Interviewer: Which surface of the target does this binder cover?

Designer: The target is a DUF6968 domain-containing protein from Rhodobacterales. The binder, a nanobody, covers a helix with both hydrophobic and charged side chains, a neighbouring strand and nearby loops. Every structure and outcome here is computed, with binding assessed from models of the complex rather than measured.

Interviewer: The target sequence is MGEPFVVRVYQIDGQDVECRFFQPKKDRGDYLCRYEIDLQGKPRIFHGYGVDQVQALLLAMQNAHVDLLVLRDRSRRRVEWFGDENLGLPIADGIQDLAPKNSY

The starting nanobody, numbered sequentially along its chain, is QVQLVESGGGLVQAGGSLRLSCAASGSIFKYFTPGWYRQAPGKERELVAAITTNGYTFYADSVKGRFTISRDNAKNTVYLQMNSLKPEDTAVYYCNFKLGDDIDDDDEDFQYWGKGTPVTVSS

In silico complex, binder last:
Amino acid sequence: MGEPFVVRVYQIDGQDVECRFFQPKKDRGDYLCRYEIDLQGKPRIFHGYGVDQVQALLLAMQNAHVDLLVLRDRSRRRVEWFGDENLGLPIADGIQDLAPKNSY
Amino acid sequence: QVQLVESGGGLVQAGGSLRLSCAASGSIFKYFTPGWYRQAPGKERELVAAITTNGYTFYADSVKGRFTISRDNAKNTVYLQMNSLKPEDTAVYYCNFKLGDDIDDDDEDFQYWGKGTPVTVSS
């Protein structure tokens, strides 16, 4: 993968952690947007698939948001953006109870 | 915190059938790959079956043709139908939900485990 397309920095237990999104690329007729959350020890790597570049990026951001909320819920990590629990990413369907207030 | 609740275990004679269920609290199921693991006394926990978000299924060789995994996204529930049970299937069965589609992911930060449901298959 090349350079990240866009990057956001979160604080996880007070440590800066980069959440990197890569340029959506065509993959088997759809688009794939890879992302990385640079967690200490083992980066979290996954992606979003979409019918075009915008949907792939949007779904990658939703999936990264789910990752961060599960990290908070499952592993009790403090996950913040500018000192706030609002992580500024799109809310994936079915997880609103983990992120009741969210803004972009 | 999201919790997983297994049911359907118990004592059954060889050749019999059991159906295990695992329900998730909350609404997380859609984004996870649920699976069933088992651990017999003195053995390591092993993956028995998994079903990805896209419906791809995996089975351990020892259970292929006898066990069937399925998921009901509306009920946030995964099932394991176990037919033609053998004494070697005796174990505690654990439900596991891994975030994403990687059935081999071992990152504890992105998965949930049930408490386990014992299955005993007698001769």

Each variant is compared with the parent, the best design so far. What does S27G do?

Designer: Binder S27, in CDR1, rests against target G94. Glycine is predicted to impair binding sharply, and the variant finds no reliable pose. Removing the side chain may cost that contact and loosen the loop.

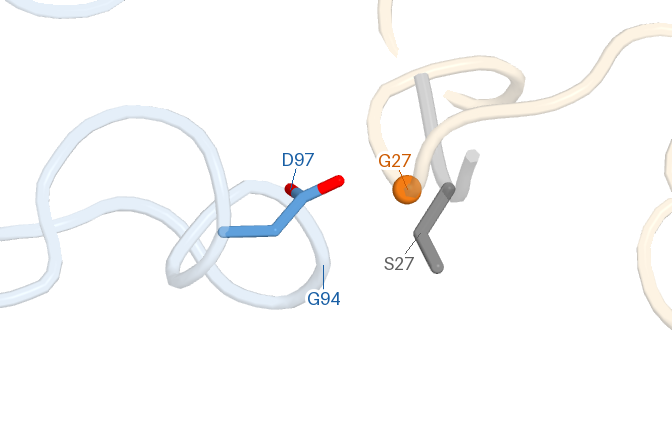
S27G overlaid on the parent's pose near target G94 and D97, with the old side chain gray, the new one orange and target residues blue. The close-ups each come from a single predicted structure, whose polar contacts are dashed; a bond that most other predictions lack is treated as absent in the text.

Interviewer: And D109K, in CDR3?

Designer: Binder D109 lies against target L71 and hydrogen-bonds to S75. Lysine is predicted to impair binding greatly, leaving no trustworthy pose. With target K42, R74 and R77 in this region, a positive charge is probably unwelcome.

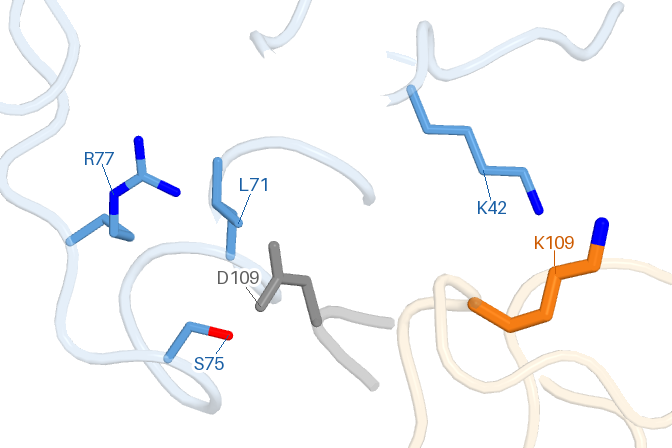
D109K overlaid on the parent's pose, with target K42, L71, S75 and R77.

Interviewer: What about L99N/G100L/Q111K/Y112S, all in CDR3?

Designer: Binder L99 covers target V66, D67 and V70, and its backbone bonds to R44. Binder G100 grazes target F46, and the backbone of binder Q111 bonds to target R74. Binder Y112 lies on target V70 and R74 and hydrogen-bonds to D73. The set is predicted to impair binding severely, and no dependable pose emerges. Losing two large side chains from the helix could explain that, though no edit is isolated.

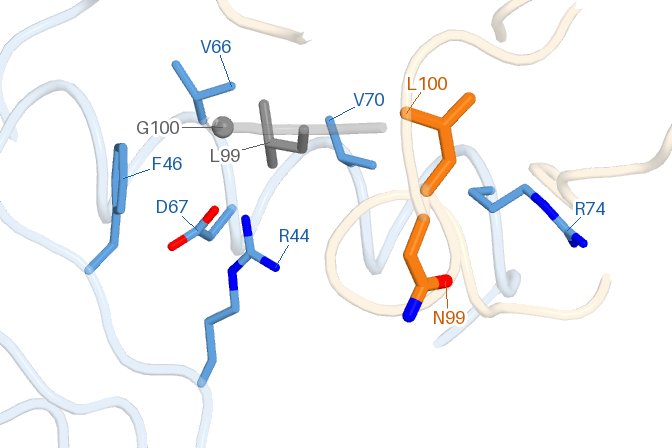
L99N and G100L overlaid on the parent's pose, with target R44, F46, V66, D67 and V70.

Interviewer: What happens with Y112W alone?

Designer: It replaces the tyrosine that spans target V70, R74 and D73, and is predicted to impair binding. Tryptophan still covers V70 and R74 but makes no hydrogen bond to D73, and binder V2 loses its backbone bond there too. The tyrosine hydroxyl seems to matter more than a larger ring.

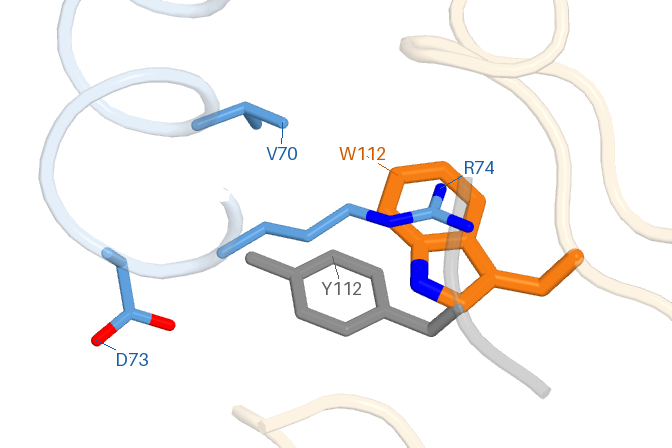
Y112W with target V70, D73 and R74.

Interviewer: How does I28L fare?

Designer: Binder I28, in CDR1, only brushes target G94 and L98. Leucine is predicted to improve binding, so this becomes the parent. It settles against target L98, while binder S27 shifts from target G94 to I95 and binder Q1 gains a backbone bond to target D73. Leucine branches farther from the backbone, which may suit this hydrophobic patch better.

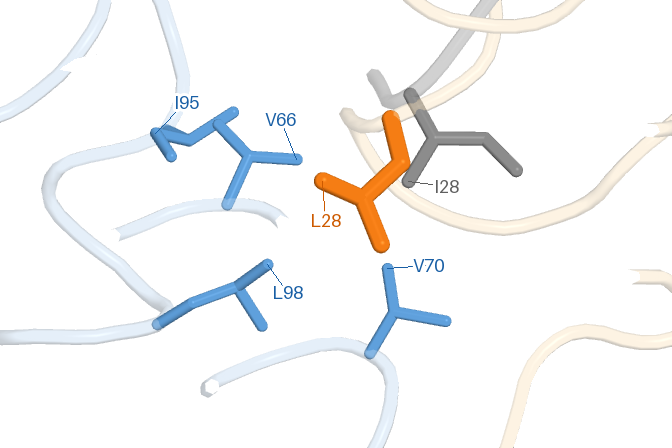
I28L with target V66, V70, I95 and L98.

Interviewer: And K30I, in the same loop?

Designer: Binder K30 forms a salt bridge with target D93. Isoleucine is predicted to improve binding greatly and is carried forward. It makes no lasting contact with the target, and binder S27 and Y31 lose contacts with target D97 and A92, respectively. The contacts don't explain the gain, although an exposed salt bridge can be worth little because water competes for both charges.

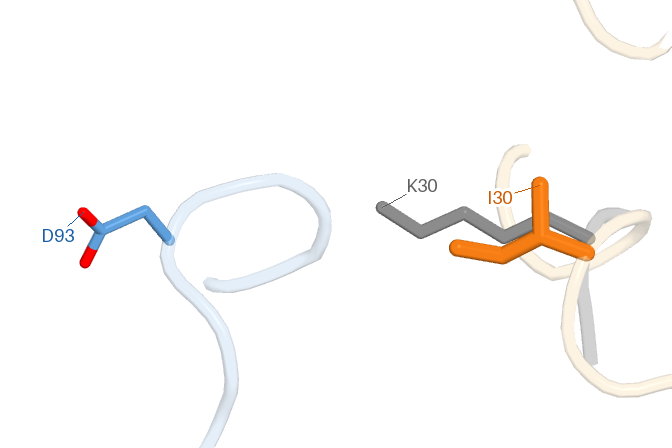
K30I with target D93.

Interviewer: What does F110W do?

Designer: Binder F110, in CDR3, sits among target L39, R44, D67 and L71. The prediction is that tryptophan impairs binding heavily. It touches the same residues, but binder D105 loses a salt bridge to target K42, and binder D109 comes off target L71. The larger ring may displace the surrounding loop.

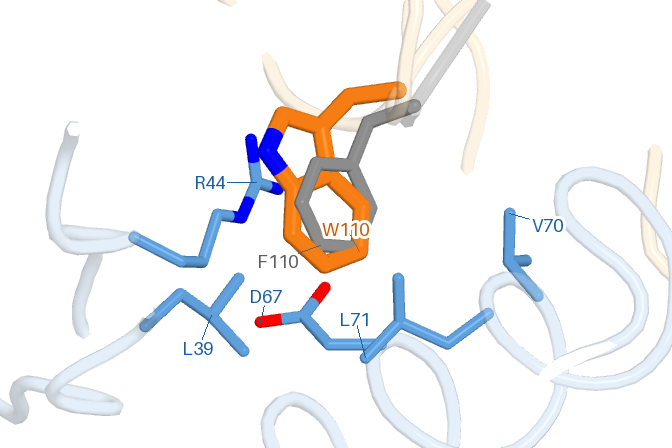
F110W with target L39, R44, D67, V70 and L71.

Interviewer: How about L99A/D107Y/D109M/Y112W?

Designer: Binder L99, D109 and Y112 all contact the target helix, while binder D107 skims target K42. Together the edits are predicted to impair binding substantially, and the parent stays. Alanine keeps only the backbone bond to target R44. The new tyrosine lies on target K42 and R44, methionine trades the L71 and S75 contacts for a backbone bond to R74, and tryptophan again misses D73. Losses along the helix may outweigh the additions.

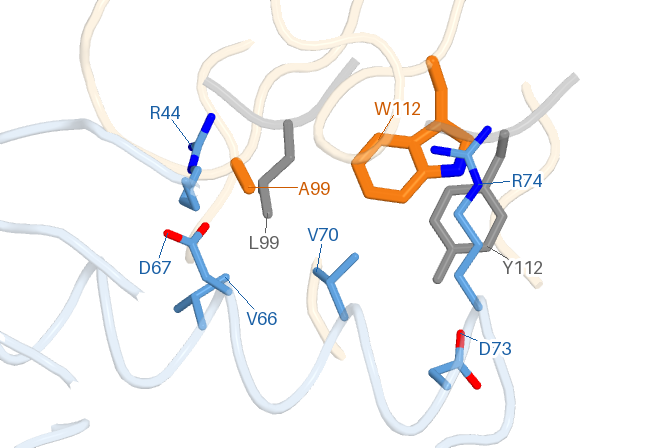
L99A and Y112W with target R44, V66, D67, V70, D73 and R74.

Interviewer: And F32Y, which adds just a hydroxyl?

Designer: Binder F32, in CDR1, has only glancing contact with target V70. Tyrosine is predicted to impair binding by a wide margin. It hardly reaches V70 either, but binder Q1 and V2 lose contacts with target D73 and R74. The effect may be indirect, through the way the loop sits.

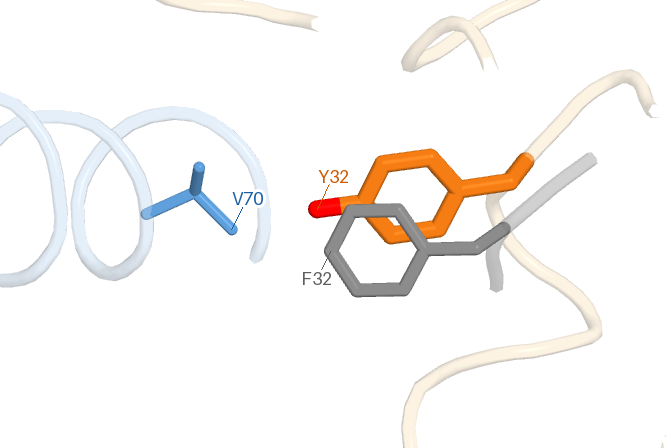
F32Y with target V70.

Interviewer: What comes of L28Y/L99Q/D107Y/Y112W?

Designer: Binder L28 rests on target I95 and L98, binder L99 and Y112 share target V70, and binder D107 is at the edge of target K42. This combination is predicted to impair binding strongly. The pose shifts, and binder Y28 meets target V70, D73 and L98 but leaves I95. Glutamine keeps only the backbone bond to target R44, and tryptophan lacks the D73 bond. Binder Y107 gains contacts along the target strand, which apparently cannot make up for the rest.

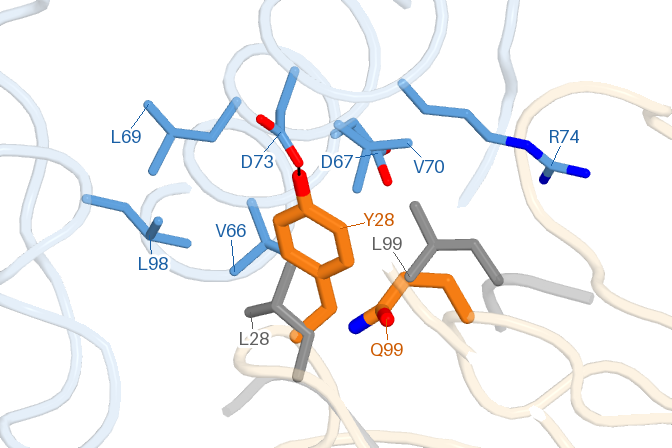
L99Q and L28Y with target V66, D67, V70, D73 and L98.

Interviewer: What about Y31H?

Designer: In this parent, binder Y31 in CDR1 lies across target V66 and I95. A large impairment of binding is predicted. Histidine retains V66 but loses I95, although binder S27 gains hydrogen bonds to target G94 and D97. A smaller, more polar ring probably covers this hydrophobic pair less well.

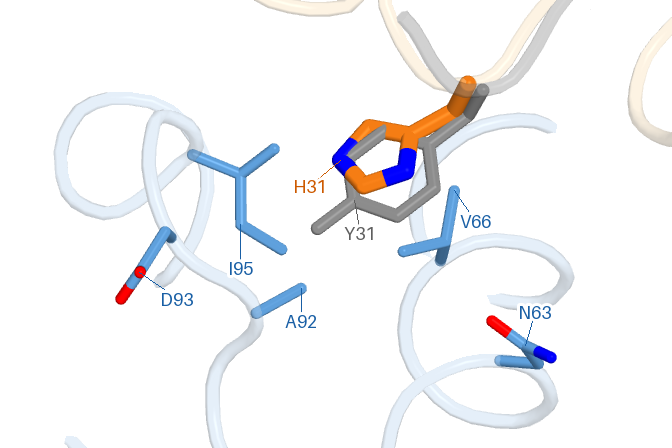
Y31H with target N63, V66, A92, D93 and I95.

Interviewer: And S27L?

Designer: Binder S27 now lightly touches target G94, I95, D97 and L98. Leucine is predicted to impair binding drastically. It finds no stable contact, and binder Q1 loses its hold on target D73. Exposed backbone and an aspartate may offer little to a side chain that cannot hydrogen-bond.

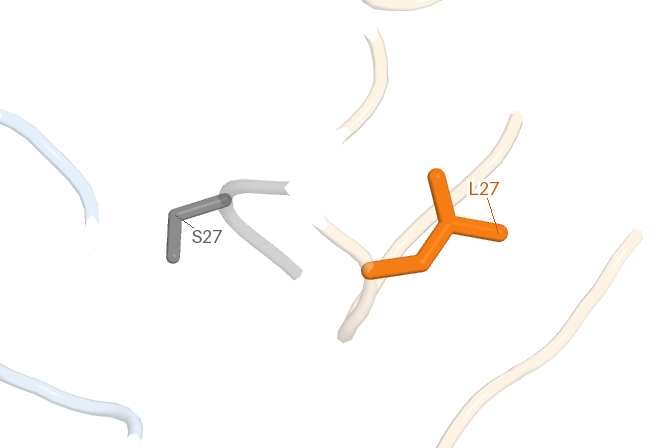
S27L, with the parent overlaid on the variant's pose and no target residue near enough to draw.

Interviewer: What does L99G do by itself?

Designer: Binder L99 lies against target R44, V66, D67 and V70, with its backbone bonded to R44. Glycine is predicted to impair binding. The pose moves, the backbone bond goes, and only a faint contact with V66 remains. Leucine likely helps seat CDR3 between the target's strand and helix.

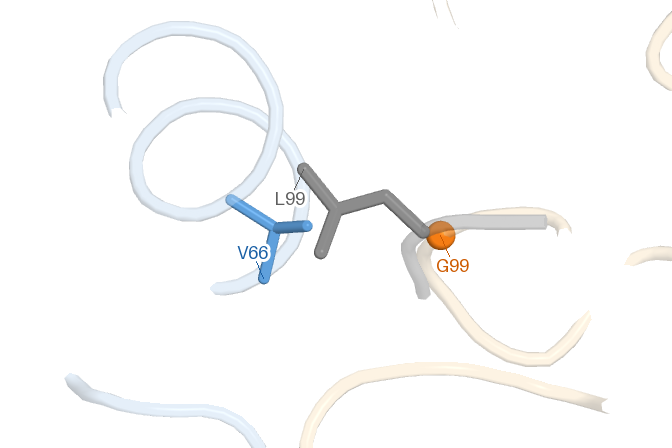
L99G near target V66, with the parent overlaid on the variant's pose.

Interviewer: How does L28I/D101N/D107E/Y112N turn out?

Designer: Binder L28 covers target I95 and L98, and binder D101 and D107 graze target F46 and K42, respectively. Binder Y112 holds target V70, D73 and R74. The edits are predicted to impair binding severely, with no credible pose. Undoing I28L and removing the tyrosine ring are plausible causes, but their shares can't be separated.

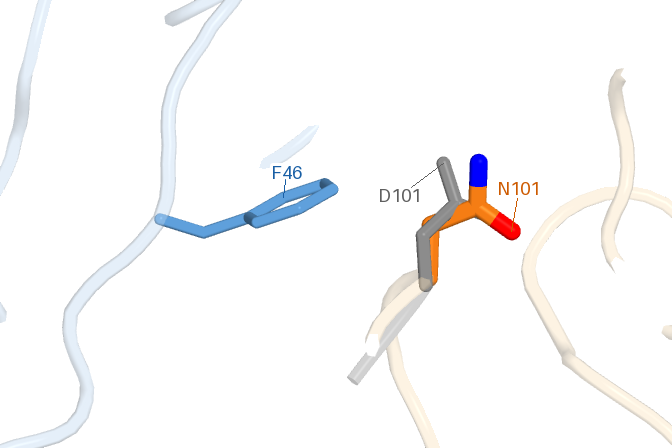
D101N overlaid on the parent's pose, with target F46.

Interviewer: And L28W?

Designer: This replaces the leucine on target I95 and L98, and is predicted to impair binding markedly. Tryptophan keeps L98 and reaches target L69, V70 and D73, but gives up I95, as tyrosine does here. A bulky ring seems to spill toward the helix rather than fit the patch.

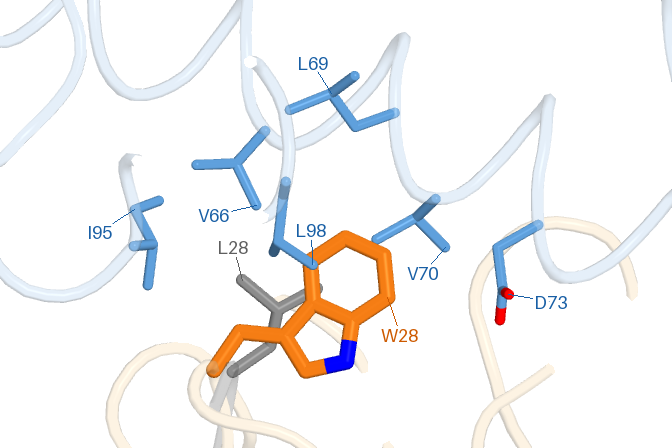
L28W with target L69, V70, D73, I95 and L98.

Interviewer: What about S27Q/N54K/F58N/D107A?

Designer: Binder S27 skims the target from G94 to L98, binder N54 and F58 in CDR2 make no lasting contact, and binder D107 brushes target K42. The set is predicted to improve binding and becomes the parent. Glutamine hydrogen-bonds to target D97 and the backbone of G94, and binder L28 takes over target V66 from binder L99. Binder K54 just reaches target Y49, binder A107 still brushes target K42, and binder N58 stays clear. Glutamine's long polar side chain is a plausible contributor, but no variant isolates it.

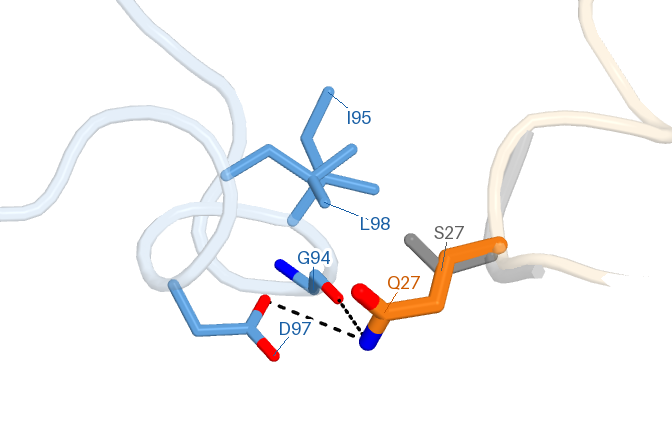
S27Q with target G94, I95, D97 and L98.

Interviewer: Which design is best overall?

Designer: That one, carrying S27Q/I28L/K30I/N54K/F58N/D107A. It is predicted to improve binding greatly over the start, with a confidently modelled interface. Its sequence is QVQLVESGGGLVQAGGSLRLSCAASGQLFIYFTPGWYRQAPGKERELVAAITTKGYTNYADSVKGRFTISRDNAKNTVYLQMNSLKPEDTAVYYCNFKLGDDIDDDAEDFQYWGKGTPVTVSS

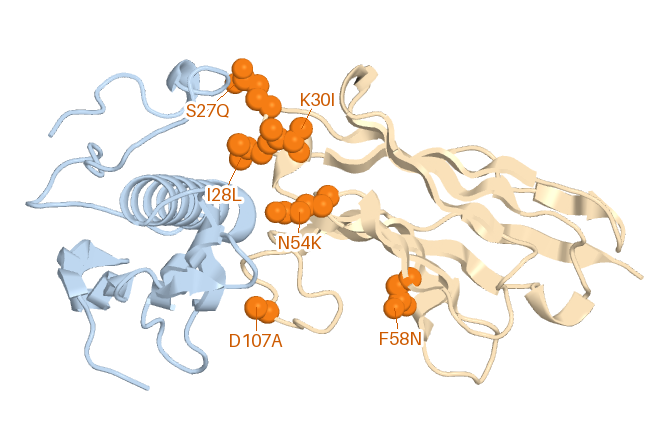
The final complex, with the target pale blue, the binder pale orange and side chains that differ from the start as orange spheres.

Interviewer: So what does this target want from a binder?

Designer: The predictions favor hydrophobic side chains of closely matched size. In CDR3, that means L99 on target R44, D67 and V70, F110 beside target L39 and L71, and Y112 on target V70 and R74 with its hydroxyl available for D73. In CDR1, they favor L28 and Y31 over target V66 and I95, with the leucine also reaching L98. Phenylalanine is preferred at binder position 32, and isoleucine over lysine at 30, for reasons that remain unclear.

Around that core, the favored design has a polar Q27 facing target G94 and D97, and acidic D105, E108 and D109 meeting target K42, R44, R74 and S75. Binder Q1 and V2 hold target D73, contacts that often fray in the poorer variants. The predictions argue against tryptophan at binder positions 28, 110 and 112, glycine at 27 or 99, leucine at 27, histidine at 31 and lysine at 109.